A lone phenylalanine, the only aromatic residue of the site, sits on a strand of the phosphate ABC transporter substrate-binding protein from Pseudomonadota. Around it lie aliphatic side chains, proline-rich loops and several arginines. The binder addressing this surface is a helical miniprotein of 66 residues.

Target sequence: MRTLLTGLCAVAAMALLTARAAEPRRAPQLVVIVHPSSGVDALTPADAVNIFMGRYRRLPSGLAAFPIDIGDRSPEREAFYRRIVRKDLAEIDAYWARLVFSGQTSPPLKVPDDRAAVRLVASNPAAIAYVDRSAVDGSVKVVLDLGAGP

Starting binder: DEREREEKDMIQWFKSFMKFFRDFAEDENEEEAEKLFEEYWKNFKKRFLQTPEMREFFEKLWKEFQ

The two are predicted to dock like this:
């Protein structure tokens, strides 16, 4: 049933990709979010780099940092790493491939989208994520504003 | 003291994720939920289960969670 719909959706998706290419695209307005009870009130860009790149295992509050990535190739993920470390996603993937082989650390947990990231942060006092500002609600706290990327 | 901190960190990661995952698995399709759990488990093992002492501690945690 869903497999047959998937086949039909693939044809429709090709048509939608054509239509979507005609739509204007907005750069994500990125913020870094944490749980309201995390004990973190603000984060420096340097701290964000060190946490998301696996150099720091803890939030400034002392909680064991649980960093989150959004998908493999999302606009948020591209914008985040371009903004914070000036790297494309191929460079980030290569960085983690090297560290994983060495056994030193694990990459951030990949979730499917901003909504999942917000829900996980809202449920986990140690979680930290980047999301588009439009996804933020009262369940999470913004600790760093990265603005719009190029 | 360092082990106690790691045990506390493990409990926090495990229980918080399982609470989130229960709701996520009901709201999302089964394939997406399975992928997310596999990614979490790989990270969790590498982060916490690298010594026999921590594996033994996790076995106790898992039994209490059941």
């Amino acid at each position: 049933m869903r497999t047959l719909l998937t086949g039909l959706c693939a044809v429709a998706a090709m048509a939608l990709l054509t239509a979507r290419a005609a739509e204007p695209r907005r750069a994500p307005q990125l913020v870094v979010i944490v749980h309201p009870s995390s004990g973190v009130d603000a984060l420096t860009p340097a701290d964000a780099v060190n946490i998301f790149m696996g150099r720091y295992r803890r939030l400034p509050s002392g909680l064991a940092a649980f960093p989150i990535d959004i998908g493999d190739r999302s606009p948020e993920r591209e914008a985040f790493y371009r903004r914070i470390v000036r790297k494309d996603l191929a460079e980030i993937d290569a960085y983690w491939a090297r560290l994983v082989f060495s056994g030193q650390t694990s990459p951030p947990l990949k979730v499917p989208d901003d909504r999942a990231a917000v829900r996980l942060v809202a449920s986990n006092p140690a979680a930290i994520a980047y999301v588009d500002r439009s996804a933020v609600d009262g369940s999470v706290k913004v600790v760093l504003d990265l603005g719009a990327g190029p | 003291d360092e082990r106690e901190r790691e045990e506390k960190d493990m409990i926090q990661w495990f229980k918080s994720f399982m609470k989130f995952f229960r709701d996520f698995a009901e709201d999302e399709n089964e394939e997406e939920a399975e992928k997310l759990f596999e990614e979490y488990w790989k990270n969790f093992k590498k982060r916490f289960l690298q010594t026999p002492e921590m594996r033994e501690f996790f076995e106790k945690l898992w039994k209490e969670f059941q």

All structures and binding effects described here come from computation, and none has been measured.

In the starting model, binder helix 1 sets W13 against the target's F66, F17 against L109, F20 against R119 and L120, and F24 against P112. Its D9 and D27 form salt bridges with the target's R58 and R119, respectively. Helix 2 brings L36, Y40 and N43 to the interface. Each variant is compared with the reference, the best design up to that point, which is initially the starting binder.

F24L is predicted to destabilize the complex. In the reference, the ring of F24 rests on the target's P112, a common pairing in which an aromatic face meets the C–H groups of proline. Leucine is hydrophobic but offers no flat face, which may be why the variant cannot be placed reliably on the target.

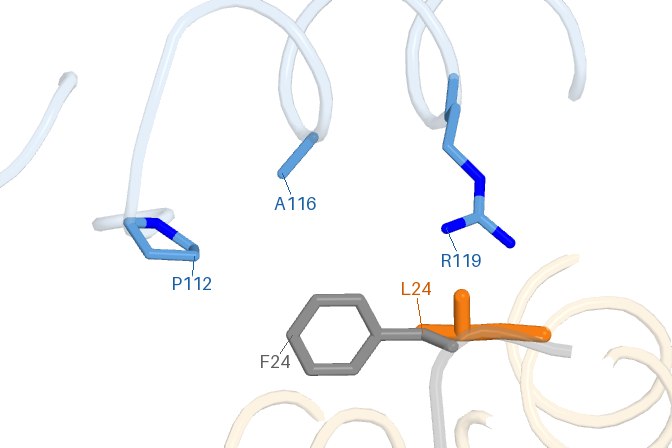
F24L beside target P112, A116 and R119, with the old side chain in gray, the new one in orange and target residues in blue. Only one of the repeated predictions is pictured each time, with dashes for its possible hydrogen bonds; some don't hold up in repeat predictions, and the text doesn't count them.

D27T is computed to be strongly unfavorable. The aspartate on helix 1 pairs with the target's R119, whereas threonine is neutral and cannot form a salt bridge. The variant has no well-defined binding mode, suggesting that the charge pair helps hold the helix in place.

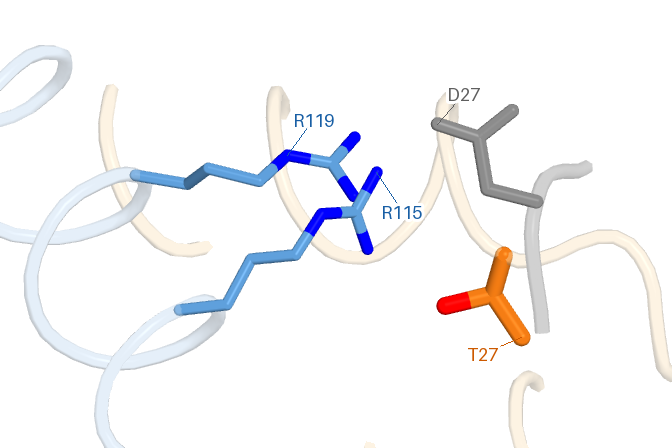
D27T, superimposed on the reference pose, near target R115 and R119.

The S16L variant is predicted to bind much more weakly. The small serine on helix 1 lies against N124 in a target loop. The position of the variant is uncertain, but a reasonable inference is that leucine needs more room than this close approach allows.

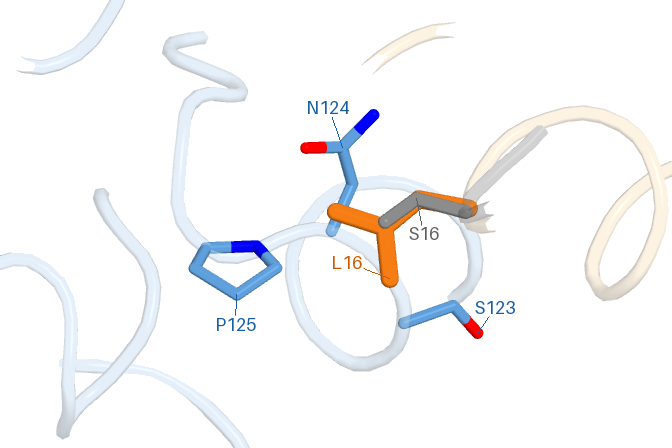
S16L, overlaid on the reference pose, with target S123, N124 and P125.

D23F/N43D is computed to be unfavorable and yields no dependable model of the complex. In the reference, D23 only grazes the target's R119, while N43 on helix 2 contacts S106 and hydrogen bonds to the backbone of P107. Aspartate lacks the amide donor of asparagine, and phenylalanine adds bulk while removing a charge near an arginine. Either could be responsible.

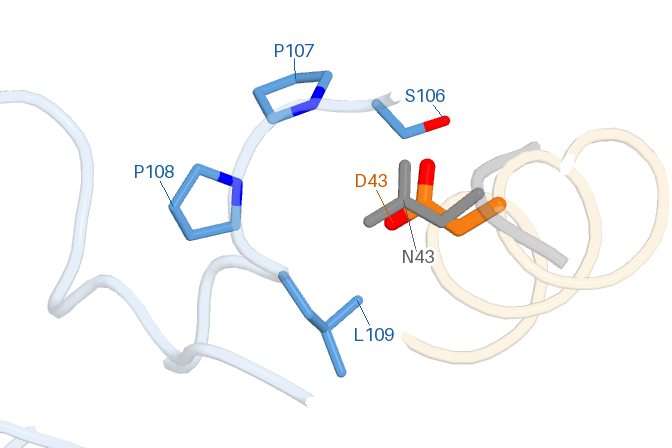
N43D alongside target S106, P107, P108 and L109.

K8R/Q12I is predicted to stabilize the complex and becomes the reference. Neither lysine nor arginine at position 8 makes a lasting target contact. Q12 merely brushes the target's L63, A64, N124 and A126, whereas I12 settles against P125, a nonpolar ring well suited to an aliphatic partner. On helix 2, K46 also gains a hydrogen bond to the backbone of target V100. The isoleucine is the more obvious explanation, although the two substitutions are not tested separately.

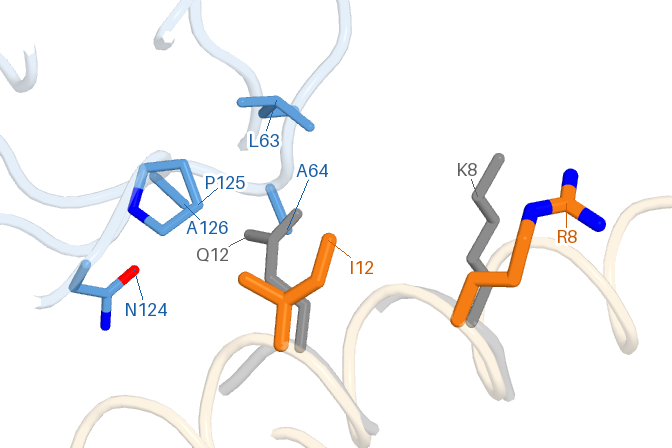
Q12I and K8R, with target L63, A64, N124, P125 and A126.

For I12T/F17L, the computed effect is strongly unfavorable, and the binder's placement becomes uncertain. Threonine puts a smaller, more polar group where I12 meets the target's P125, and leucine replaces the ring that covers L109. Both plausibly reduce nonpolar contact, but their shares of the loss are unknown.

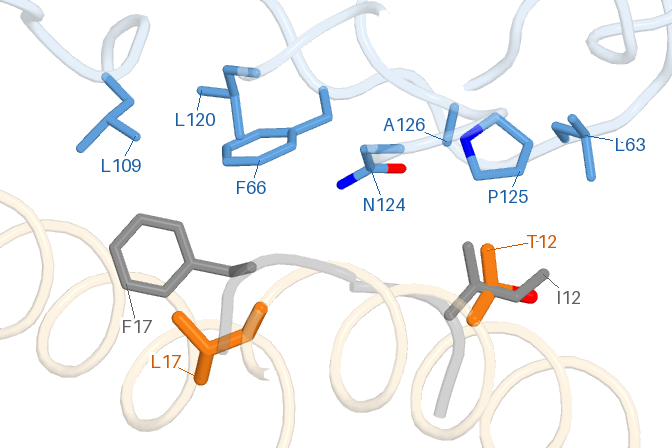
I12T and F17L amid target residues including F66, L109, L120 and P125.

F24L, now made in the K8R/Q12I background, is predicted to destabilize the complex greatly. The aromatic contact with target P112 is again removed, and again no reliable arrangement emerges. The substitutions farther along helix 1 evidently do not compensate.

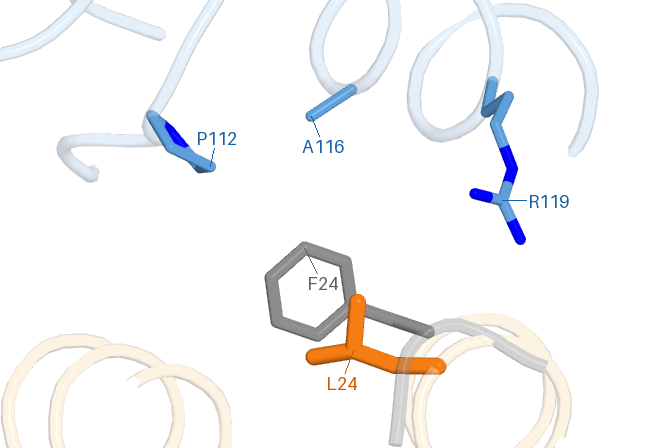
F24L, superimposed on the reference pose, facing target P112, A116 and R119.

The F24S/E39N variant is predicted to bind far more weakly, with no settled position on the target. Serine offers little surface to P112, while E39 on helix 2 has only a marginal contact with the target's L109 to lose. The leucine results point toward position 24 as the cause, though a contribution from N39 cannot be excluded.

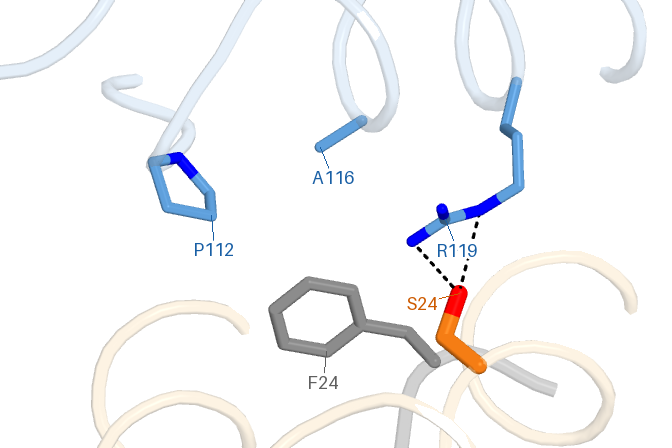
F24S near target P112, A116 and R119.

F21V is computed to be highly unfavorable. Neither side chain at this helix 1 position is in steady contact with the target, yet the interface shifts: binder F17 reaches F66 and E28 pairs with R119, while L36 loses L109. These changes do not readily explain so large a penalty. F21 may support the binder's own core, which the smaller valine would fill less well.

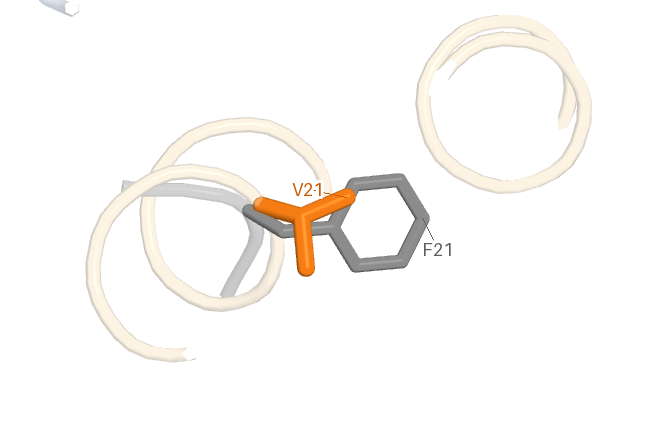
F21V, with no target residue close enough to be drawn.

D27A/K46Y is predicted to destabilize the complex severely and leaves the binding mode unresolved. Alanine abolishes the salt bridge to target R119, and tyrosine replaces the flexible lysine that hydrogen bonds to the backbone of V100. The result agrees with D27T, but the effect of the tyrosine alone remains unknown.

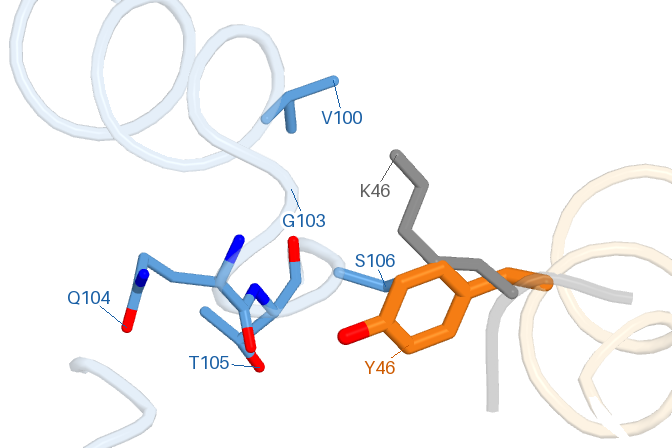
K46Y, overlaid on the reference pose, with target V100, G103, Q104, T105 and S106.

With D23S/F24I, binding is predicted to be much weaker, and no trustworthy model is obtained. Serine removes an acid at the fringe of the target's R119, and isoleucine takes the place of the ring on P112. Although the two effects are confounded, isoleucine appears no better than leucine at standing in for phenylalanine.

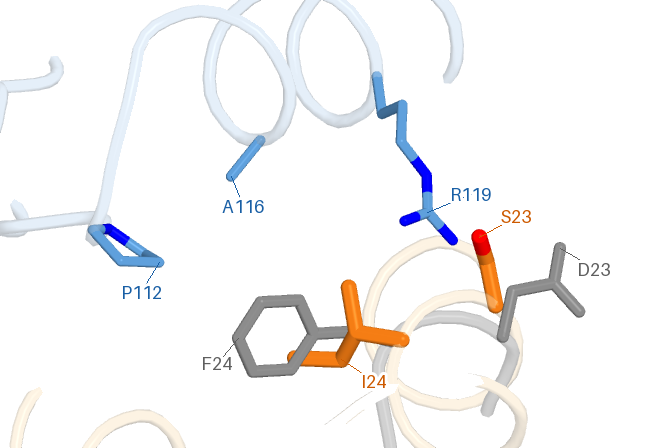
F24I and D23S, superimposed on the reference pose, near target P112, A116 and R119.

S16G is predicted to stabilize the complex substantially and is carried forward in the new reference. The serine contacts target N124 and, in this background, hydrogen bonds to the backbone of S123, while glycine scarcely reaches either. The gains appear elsewhere. Binder F20 now meets A116, Y40 meets L109, and E39 hydrogen bonds to the backbone of K110, although K46 gives up its bond to V100.

Glycine usually costs helix stability, but here the absence of a side chain may let both helices seat more snugly. That reading also fits the penalty computed for leucine at this position.

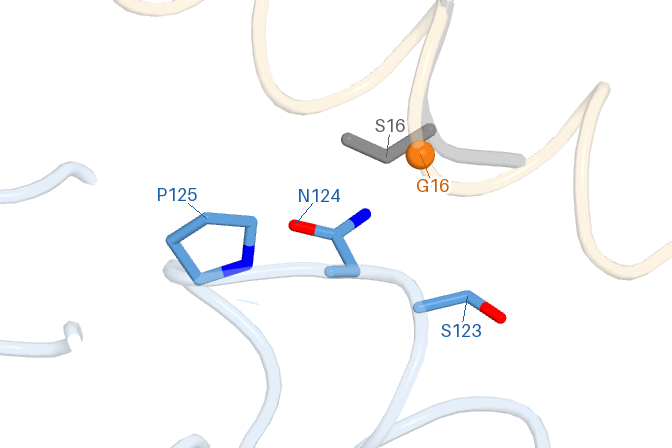
S16G opposite target S123, N124 and P125.

K19A/N43Q is computed to be essentially neutral, and the reference is retained. Alanine keeps little of the contact between K19 and the target's S123, and binder E39 loses its hydrogen bond to K110. Glutamine, however, preserves both the contact with S106 and the hydrogen bond to the backbone of P107. Together with the earlier aspartate variant, this suggests that the amide matters more than its exact reach, though both tests include a second substitution.

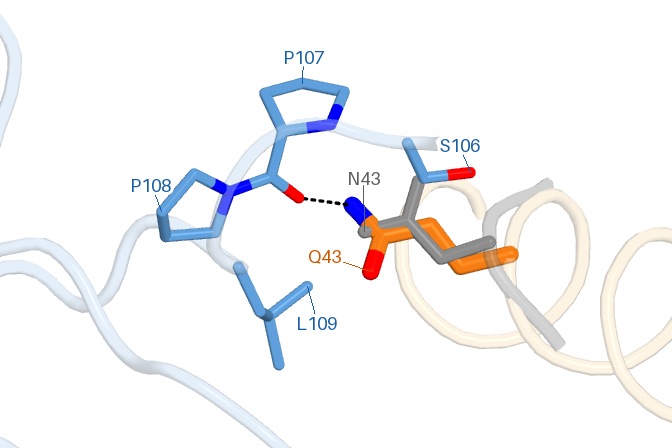
N43Q alongside target S106, P107, P108 and L109.

F24L in the background that includes G16 is computed to be strongly unfavorable. This time the model is clear enough to inspect: leucine leaves the target's P112 and only skims R119. Binder L36 takes up contact with V111 and P112, and the D23 backbone hydrogen bonds to R119. Meanwhile F17 loses L109, F20 loses A116, and a salt bridge between binder E6 and R58 breaks. The ring at position 24 thus seems to position much of helix 1.

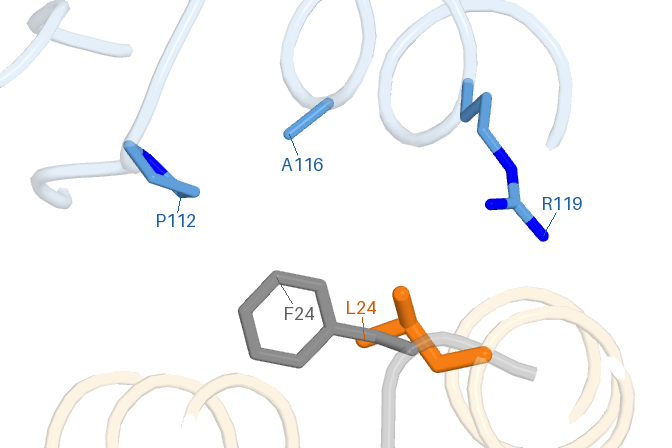
F24L with target P112, A116 and R119.

The F44I variant is predicted to bind more weakly. Position 44 on helix 2 makes no persistent target contact with either side chain. Nevertheless, binder E39 and Y40 both lose L109, and E39 loses its bond to the K110 backbone, while L36 gains V111. The effect is probably indirect, with F44 helping to hold helix 2 in its binding orientation.

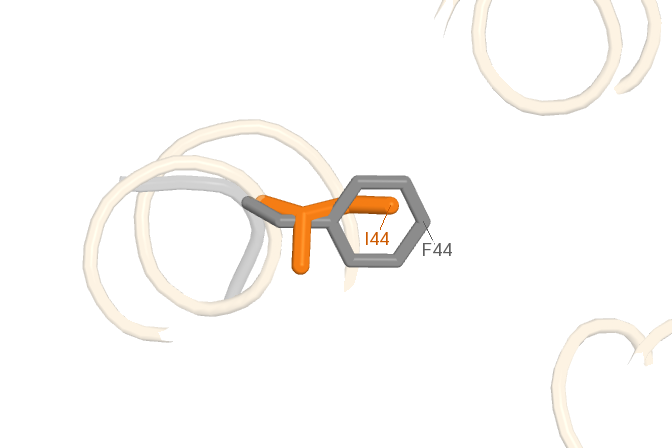
F44I, which has no target residue near enough to be shown.

D9F is predicted to destabilize the complex markedly. D9, early in helix 1, forms a salt bridge with the target's R58 and lies against A64. Phenylalanine removes the charge and adds a large ring, and either change could account for the lack of a reliable binding mode.

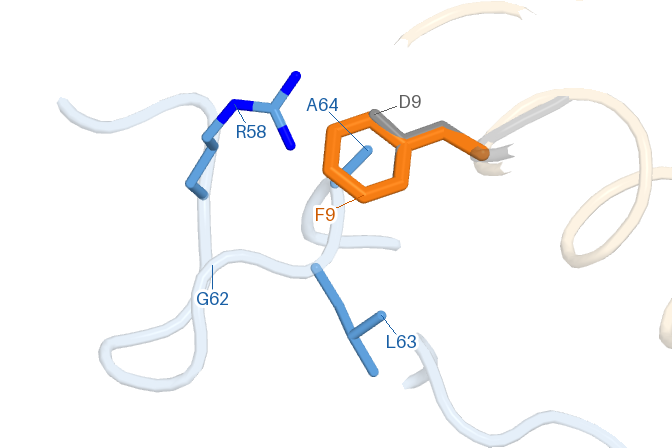
D9F, overlaid on the reference pose, with target R58, G62, L63 and A64.

The best design overall is K8R/Q12I/S16G. It is predicted to bind much more tightly than the starting binder, and its interface is modelled with confidence.

Final binder: DEREREERDMIIWFKGFMKFFRDFAEDENEEEAEKLFEEYWKNFKKRFLQTPEMREFFEKLWKEFQ

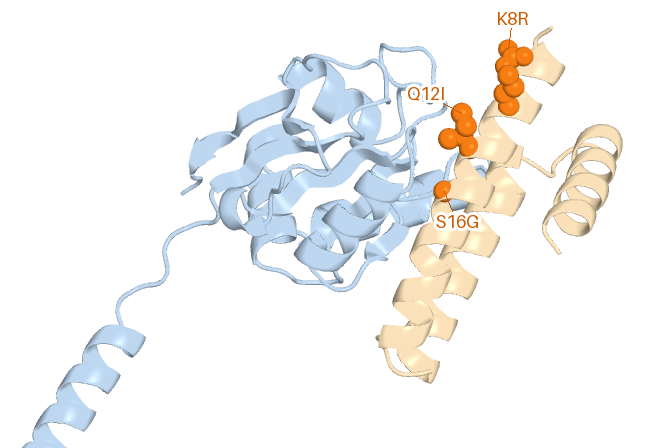
The whole final complex, with the target in pale blue, the binder in pale orange and the side chains that differ from the start as orange spheres.

For this target, the predictions favor an aromatic-rich binding face with acids at both ends. Phenylalanine at binder position 24, against the target's P112, is the best-supported requirement. W13, F17, F20 and Y40 cover the nonpolar surface formed by the target's F66, L109, A116 and L120, although none is varied on its own. Aspartates at positions 9 and 27 pair with R58 and R119. Glycine is favored at position 16, opposite S123 and N124, and isoleucine at 12, introduced together with R8, appears to suit P125. At position 43, either asparagine or glutamine can hydrogen bond to the P107 backbone.

The same predictions argue against bulk at position 16, nonaromatic residues at 24, and loss of either of those aspartates. They also disfavor trading F21 or F44 for smaller branched residues, since these rings seem to shape the binding face without being part of it.